Student: What does the starting design look like against this glutaredoxin domain-containing protein from Gammaproteobacteria?

Target: MFRKFLLIVAAGAIFQYWGDIKQFINPPPDFSQDHDGKVILYATAWCGYCAKARKLLDDHNIDYYEYDIEKSVEGHEQYKALGGRGVPVLLIKGQVIKGYSREKMLALIQ

Starting binder: DLIYLFYIIIERHRRMRQEFEEMMRRQFEEAERRNGGDDDAGYLEFTPEQMQMFEQMFQQDIIIGKIKKLFFLLFLFFFLFQ

Tutor: Every structure and binding verdict here comes from computation rather than experiment. The binder touches the target with two helices and the loop between them. Its first helix lies against target Trp46, Gly48 and Tyr49. The loop makes backbone hydrogen bonds with target Arg85, Val87, Tyr100 and Arg102. From the second helix, Phe54 and Phe58 rest against target Glu70 and His76.

Student: Rank Asp39Thr, Ala41Asn and Leu44Tyr together against the start. Which binds more strongly?

Tutor: The start, by a wide predicted margin. In the loop, Thr39 loses aspartate's salt bridge to target Lys52, while Asn41 hydrogen-bonds to target Ser101. Tyr44 keeps its backbone bond to target Val87, but its side chain leaves that residue for target Trp46. Any of these could contribute.

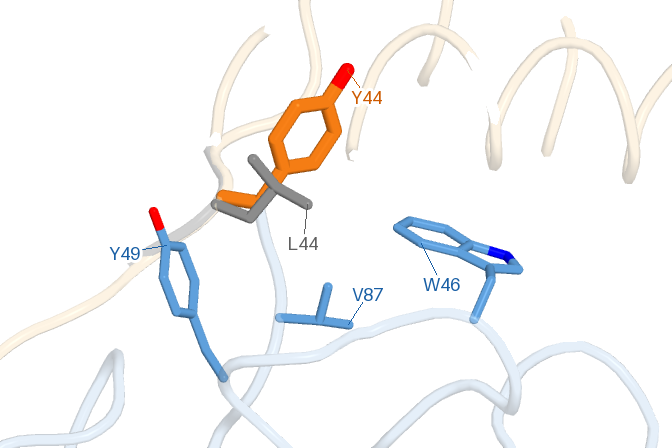
Leu44Tyr near target Trp46, Tyr49 and Val87, with the old side chain gray, the new one orange and the target blue. Only one of the repeated predictions is pictured each time, with dashes for its possible hydrogen bonds; the description keeps to bonds found in a majority of the models.

Student: Would Leu44Ala alone hurt how the binder sticks?

Tutor: Yes, it's predicted to hurt badly. Leucine fits against target Tyr49 and Val87, whereas alanine retains only the backbone bond. Binder Phe28 also loses target Gly48 and Tyr49. Leucine's nonpolar bulk probably both covers this patch and supports the neighboring helix.

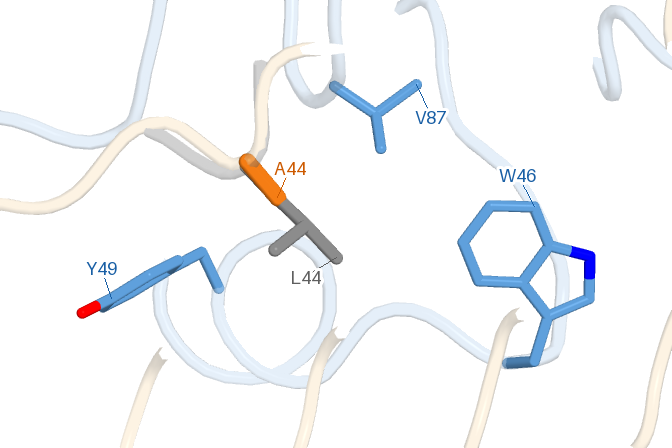
Leu44Ala near target Trp46, Tyr49 and Val87.

Student: Is the Ala31Gln variant a stronger binder or a weaker one?

Tutor: A stronger one, as modelled. Alanine in the first helix hardly reaches target Tyr49. Glutamine's longer, polar side chain hydrogen-bonds to it, and binder Glu32 now does too, which plausibly explains the gain. This becomes the working design.

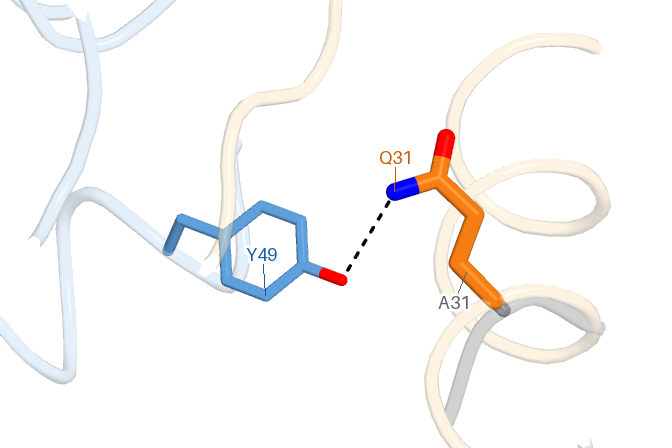
Ala31Gln beside target Tyr49.

Student: Is Glu21Asp with Asp38Glu and Glu45Asp an upgrade?

Tutor: No, a large predicted downgrade. Asp21 gains a hydrogen bond to target Trp46 but remains near the like-charged target Glu70. In the loop, Glu38 makes no lasting contact, and Asp45 loses the salt bridge to target Arg85. The charges are unchanged, so side-chain reach may matter.

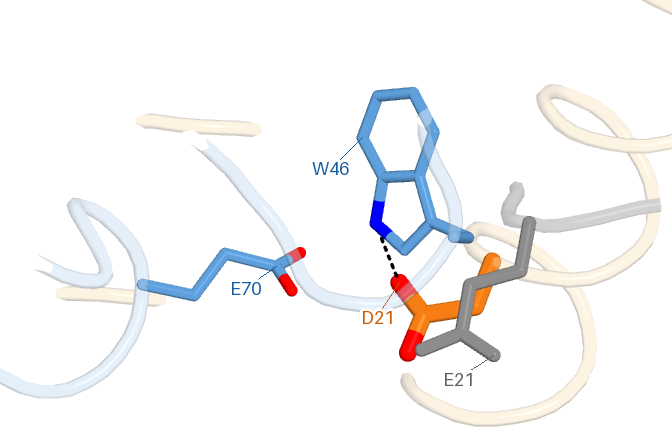
Glu21Asp near target Trp46 and Glu70.

Student: What's the binding outcome of Thr47Ser?

Tutor: No meaningful shift is predicted. Neither side chain holds a contact from this loop position. Binder Asp39 loses its salt bridge to target Lys52, apparently at little cost. We keep threonine.

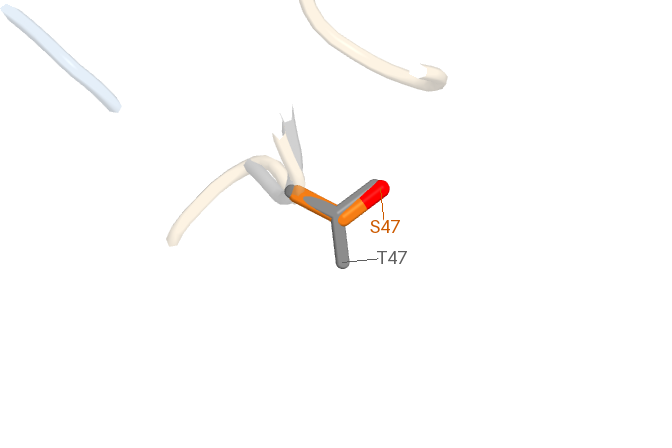
Thr47Ser, with no target residue close enough to draw.

Student: Would Asp61Trp hurt the binder's grip?

Tutor: No, binding should hold steady in the model. Aspartate on the second helix only grazes target Glu70, while tryptophan lies against target Lys71. Binder Leu44 and Phe54 each lose some packing, perhaps offsetting that gain. The working design stays.

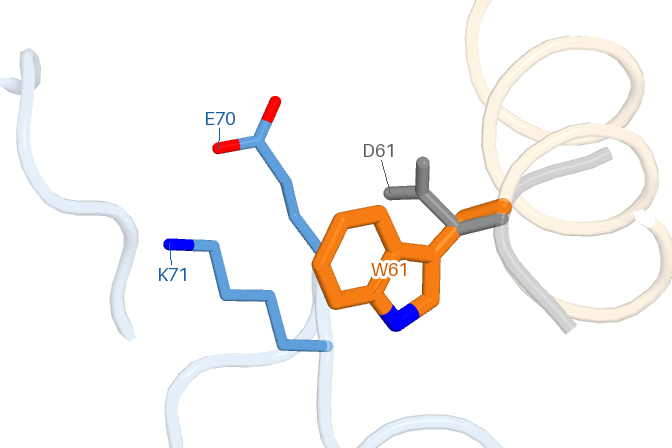
Asp61Trp near target Glu70 and Lys71.

Student: How do Glu21Tyr, Phe46Met and Glu55Lys together rank against the working design?

Tutor: The working design is predicted to bind more strongly. Tyr21 adds a hydrogen bond to target Glu70. But Met46 loses phenylalanine's packing against target Trp46 and the Arg85 to Val87 stretch, keeping just a backbone bond. Lys55 gives up glutamate's bonds to target His76 and Lys80. The losses seem to outweigh the gain.

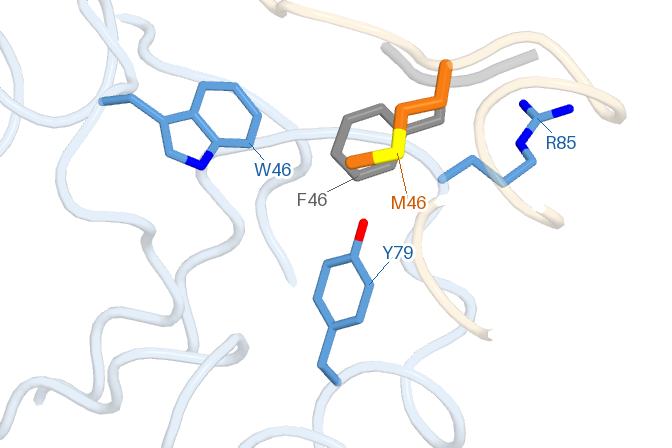
Phe46Met near target Trp46, Tyr79 and Arg85.

Student: Would Phe20Gly, Gln31Met and Ala41Asp hurt binding?

Tutor: Yes, the predicted damage is large. Gly20 has no side chain to cover target Trp46, and binder Glu21 and Met24 lose that ring too. Glycine may also loosen the helix. Met31 drops the hydrogen bond to target Tyr49. Asp41 gains a bond to the backbone of target Arg102, without rescuing the combination.

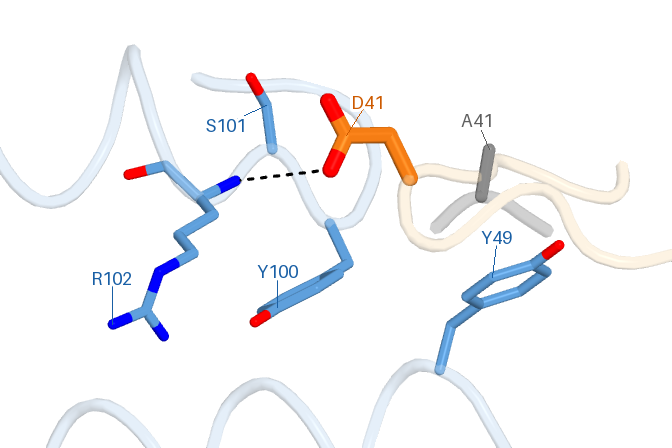
Ala41Asp near target Tyr49, Tyr100, Ser101 and Arg102.

Student: Stronger or weaker with Glu32Asn, Phe46Glu and Glu55Asp?

Tutor: Far weaker by prediction, and the pose is too uncertain to read new contacts. The old Glu32 and Glu55 paired with target Lys52 and Lys80, and Phe46 lay against target Trp46. Putting a charge where that ring sat could be costly, but nothing isolates it.

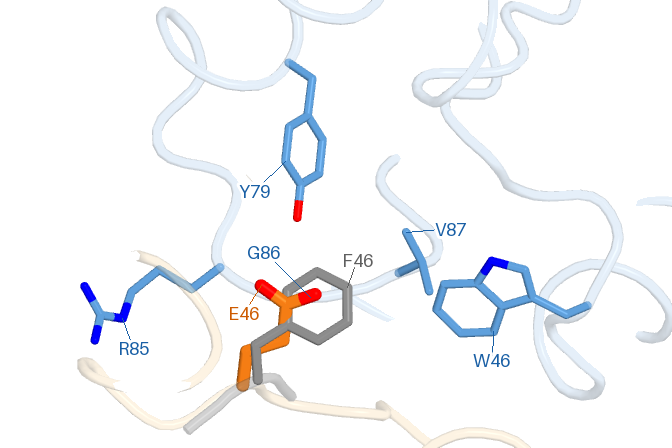
Phe46Glu near target Trp46, Tyr79, Arg85, Gly86 and Val87.

Student: Is Gly42Phe with Leu44Asn and Met51Phe an upgrade?

Tutor: No, a steep computed downgrade. Phe42 preserves the backbone bond to target Tyr100, and Phe51 on the second helix gains packing against target Arg85. Polar Asn44, however, loses both packing and backbone bonding with target Val87. That fits a need for leucine, though the other changes may contribute.

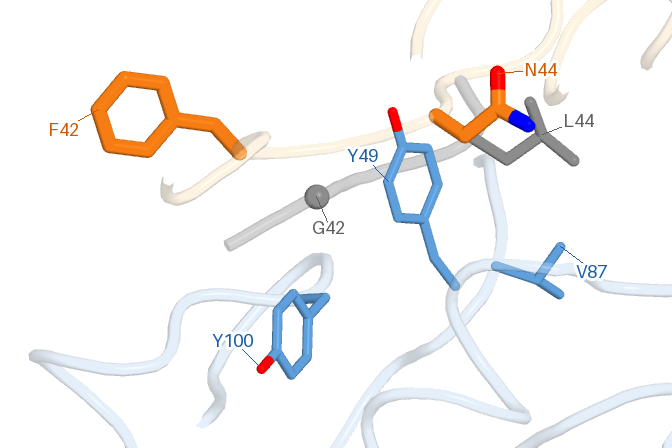
Leu44Asn and Gly42Phe near target Tyr49, Val87 and Tyr100.

Student: What comes of Met24Phe, Glu55Asp and Asp61Ser?

Tutor: A reduction in predicted binding. Phe24 keeps target Trp46 and reaches target Val87, while binder Leu44 loses its hold there, suggesting crowding. The shorter Asp55 keeps the salt bridge to target Lys80 but loses target His76. Ser61, like aspartate, scarcely meets the target.

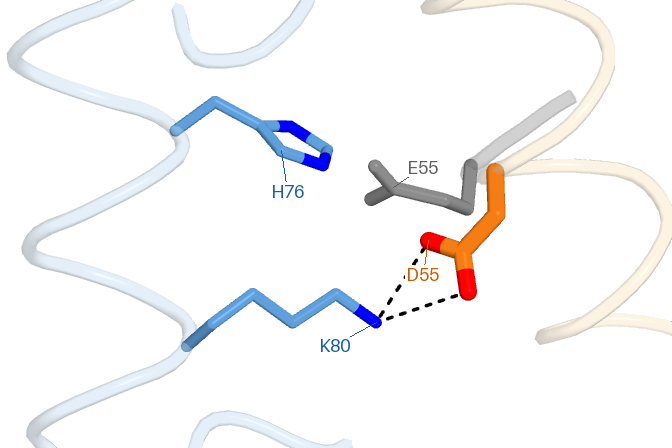
Glu55Asp near target His76 and Lys80.

Student: Would Glu21Trp, Glu55Pro and Phe58Val hurt the grip?

Tutor: Yes, they're expected to weaken it greatly, and no reliable pose emerges. Proline could disrupt the second helix while removing the salt bridge to target Lys80. Valine offers much less surface than Phe58, which spanned target Glu70, Ser72, Val73 and His76. Where Trp21 would sit is unknown.

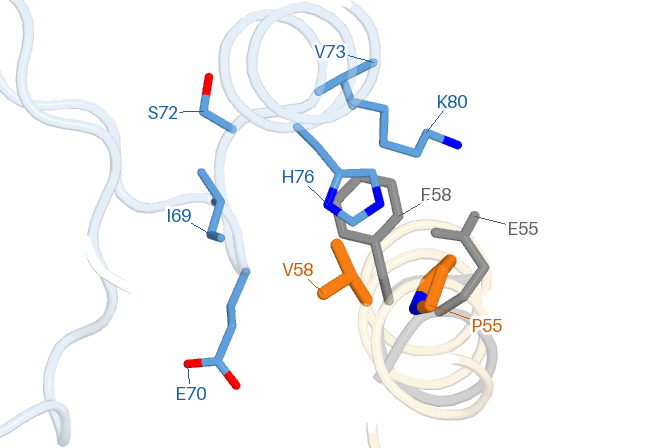
Phe58Val and Glu55Pro, laid onto the earlier pose, near target Ile69, Glu70, Ser72, Val73, His76 and Lys80.

Student: Which binds more strongly, the working design or a variant with Gln31Ile, Tyr43Gln and Phe54Asp?

Tutor: The working design, by far, in the prediction. Ile31 cannot hydrogen-bond to target Tyr49. Gln43 loses tyrosine's bonds to the backbone of target Arg85 and Gly86. Asp54 trades aromatic packing for a negative charge beside target Glu70, which probably repels it.

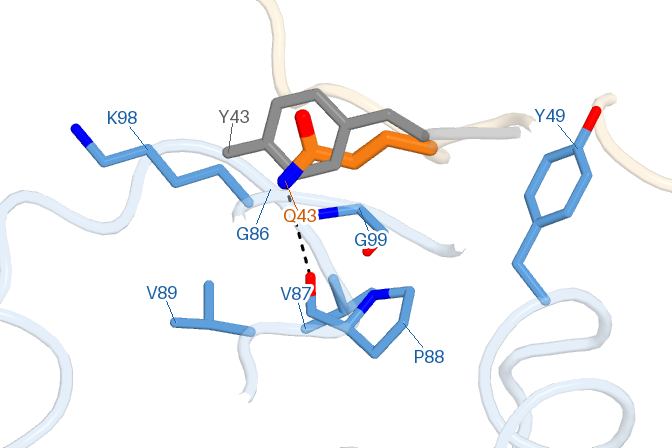
Tyr43Gln near target Tyr49, Gly86, Val87, Pro88, Lys98 and Gly99.

Student: Would Phe28Leu, Phe46Gln and Phe54Met hurt how it sticks?

Tutor: Yes, severely, according to the model. Leu28 keeps target Tyr49 but loses Gly48. Gln46 retains only its backbone bond to target Arg85. Met54 keeps target Ile69 and Glu70 but loses Thr44 and His76. These surfaces seem to suit broad, flat rings.

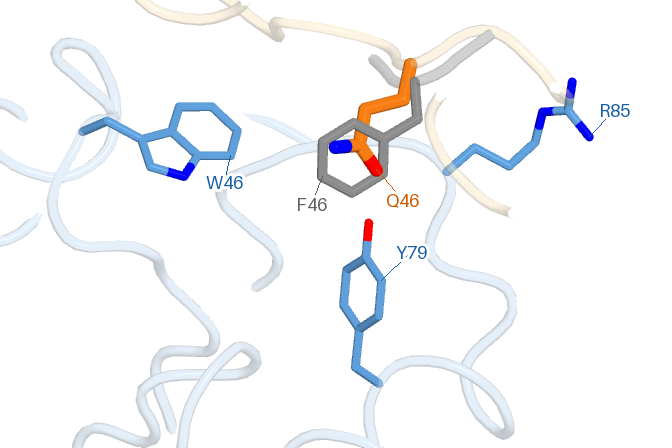
Phe46Gln near target Trp46, Tyr79 and Arg85.

Student: Does Ala41Glu make a stronger binder or a weaker one?

Tutor: Neither; it's predicted to bind equivalently. Alanine brushes the target in the working design, and glutamate rests against target Ser101 without forming a salt bridge. This loop position seems tolerant, and alanine stays.

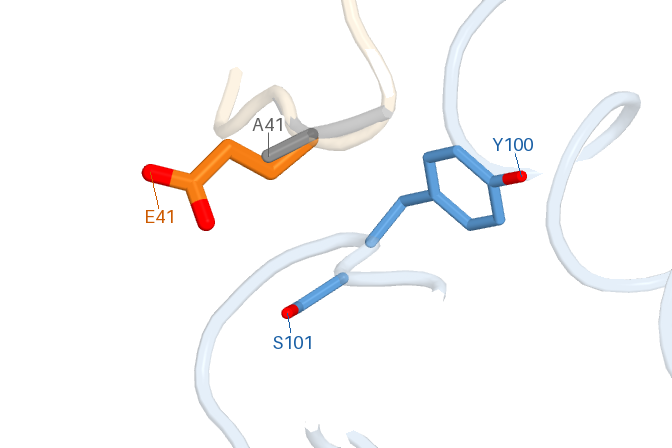
Ala41Glu near target Tyr100 and Ser101.

Student: Is Glu21Val with Phe28Tyr and Asp61Trp an upgrade?

Tutor: Yes, a predicted upgrade, and it becomes the working design. Val21 still touches target Trp46 while removing a negative charge near target Glu70. Tyr28 keeps the ring against target Gly48 and Tyr49. Trp61 lies against target Lys71 and hydrogen-bonds to its backbone. Asp61Trp alone made no real difference, so the other changes probably matter, separately or in combination with it.

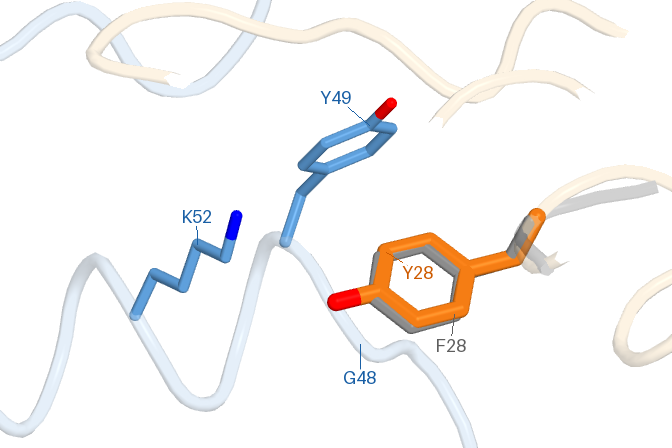
Phe28Tyr near target Gly48, Tyr49 and Lys52.

Student: What's the outcome of Arg17Asn, Glu45Thr and Phe54Tyr?

Tutor: No meaningful shift in computed binding. Asn17 on the first helix loses the salt bridge to target Glu70, but also removes a positive charge near target Lys71. Thr45 remains peripheral. Tyr54 keeps a ring in place and hydrogen-bonds to target His76 and the Ile69 backbone. Gains and losses may cancel, and none of these is carried forward.

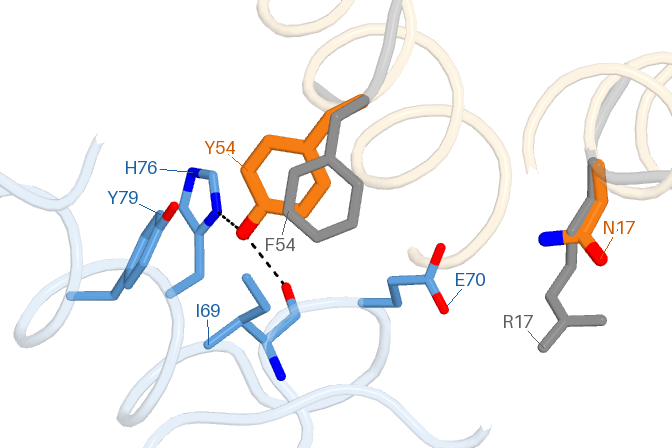
Phe54Tyr and Arg17Asn near target Ile69, Glu70, His76 and Tyr79.

Student: Would Glu32Lys, Tyr43Ile and Phe58Lys hurt the grip?

Tutor: Yes, they're predicted to weaken it. Lys32 loses glutamate's bonds to target Tyr49 and Lys52. Ile43 preserves the packing but has no hydroxyl for the target backbone. Lys58 bonds to the backbone of target Ile69 and Glu70 yet leaves Ser72 and Val73, and binder Trp61 comes off target Lys71.

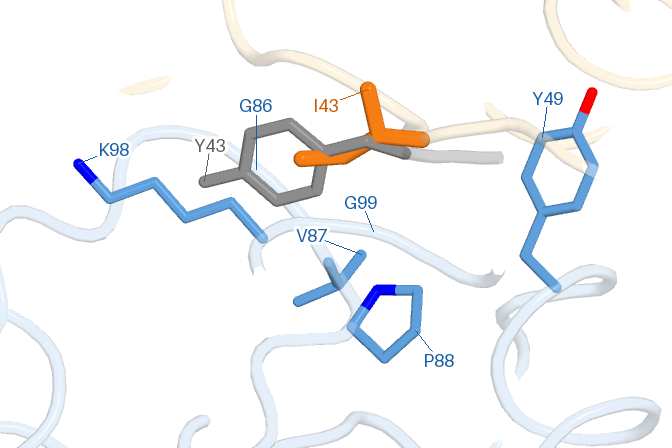
Tyr43Ile near target Tyr49, Gly86, Val87, Pro88, Lys98 and Gly99.

Student: How do Ala41Leu, Phe54Leu and Phe58Lys rank against the working design?

Tutor: The working design is predicted to be much stronger. Leu41 touches target Ser101 as alanine did, while Leu54 loses target Thr44. Lys58 forms a salt bridge with target Glu77, but sits near the positive target Lys80 and keeps only His76 of its old packing partners. Removing both rings probably costs more than that bridge repays.

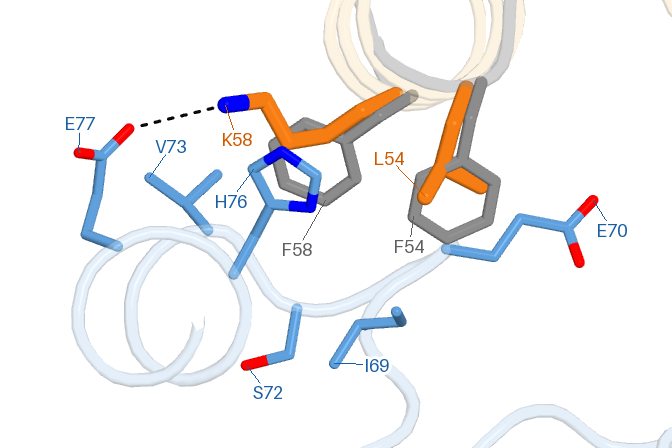
Phe58Lys and Phe54Leu near target Ile69, Glu70, Ser72, Val73, His76 and Glu77.

Student: So which design is best overall?

Tutor: The one carrying Ala31Gln from one step, plus Glu21Val, Phe28Tyr and Asp61Trp from another. It's predicted to bind more strongly than the start, with a confidently modelled interface.

Final binder: DLIYLFYIIIERHRRMRQEFVEMMRRQYEEQERRNGGDDDAGYLEFTPEQMQMFEQMFQQWIIIGKIKKLFFLLFLFFFLFQ

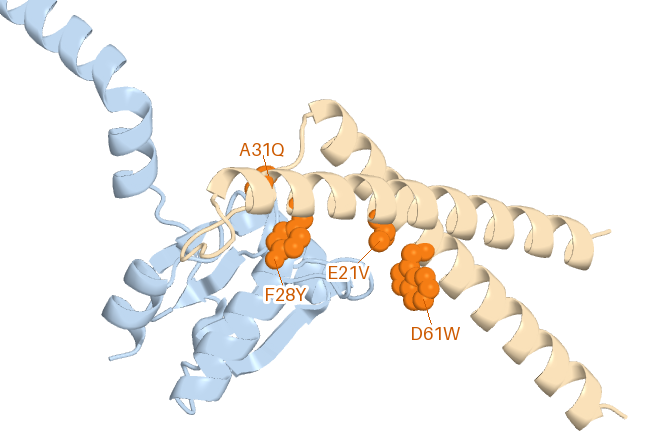
The final complex, with the target pale blue, the binder pale orange and side chains that differ from the start as orange spheres.

Student: What does this target want from a binder?

Tutor: The predictions favor a loop that pairs with the target's backbone, with binder Leu44 against target Tyr49 and Val87, and Gln31 hydrogen-bonding to that tyrosine. Single changes support those two choices, so they are the firmest.

The remaining preferences come from combined changes. They favor aromatic rings at binder positions 28, 46, 54 and 58, tyrosine at 43, and nonpolar side chains at 20, 21 and 24 around target Trp46. Glutamates at 32 and 55 suit target Lys52 and Lys80. Tryptophan at 61 fits against target Lys71 but isn't enough alone, while 41 and 47 tolerate the single changes tried.

The predictions argue against shrinking Leu44, replacing the rings with smaller or charged side chains, putting glycine or proline into the contacting helices, and placing negative charge beside target Glu70.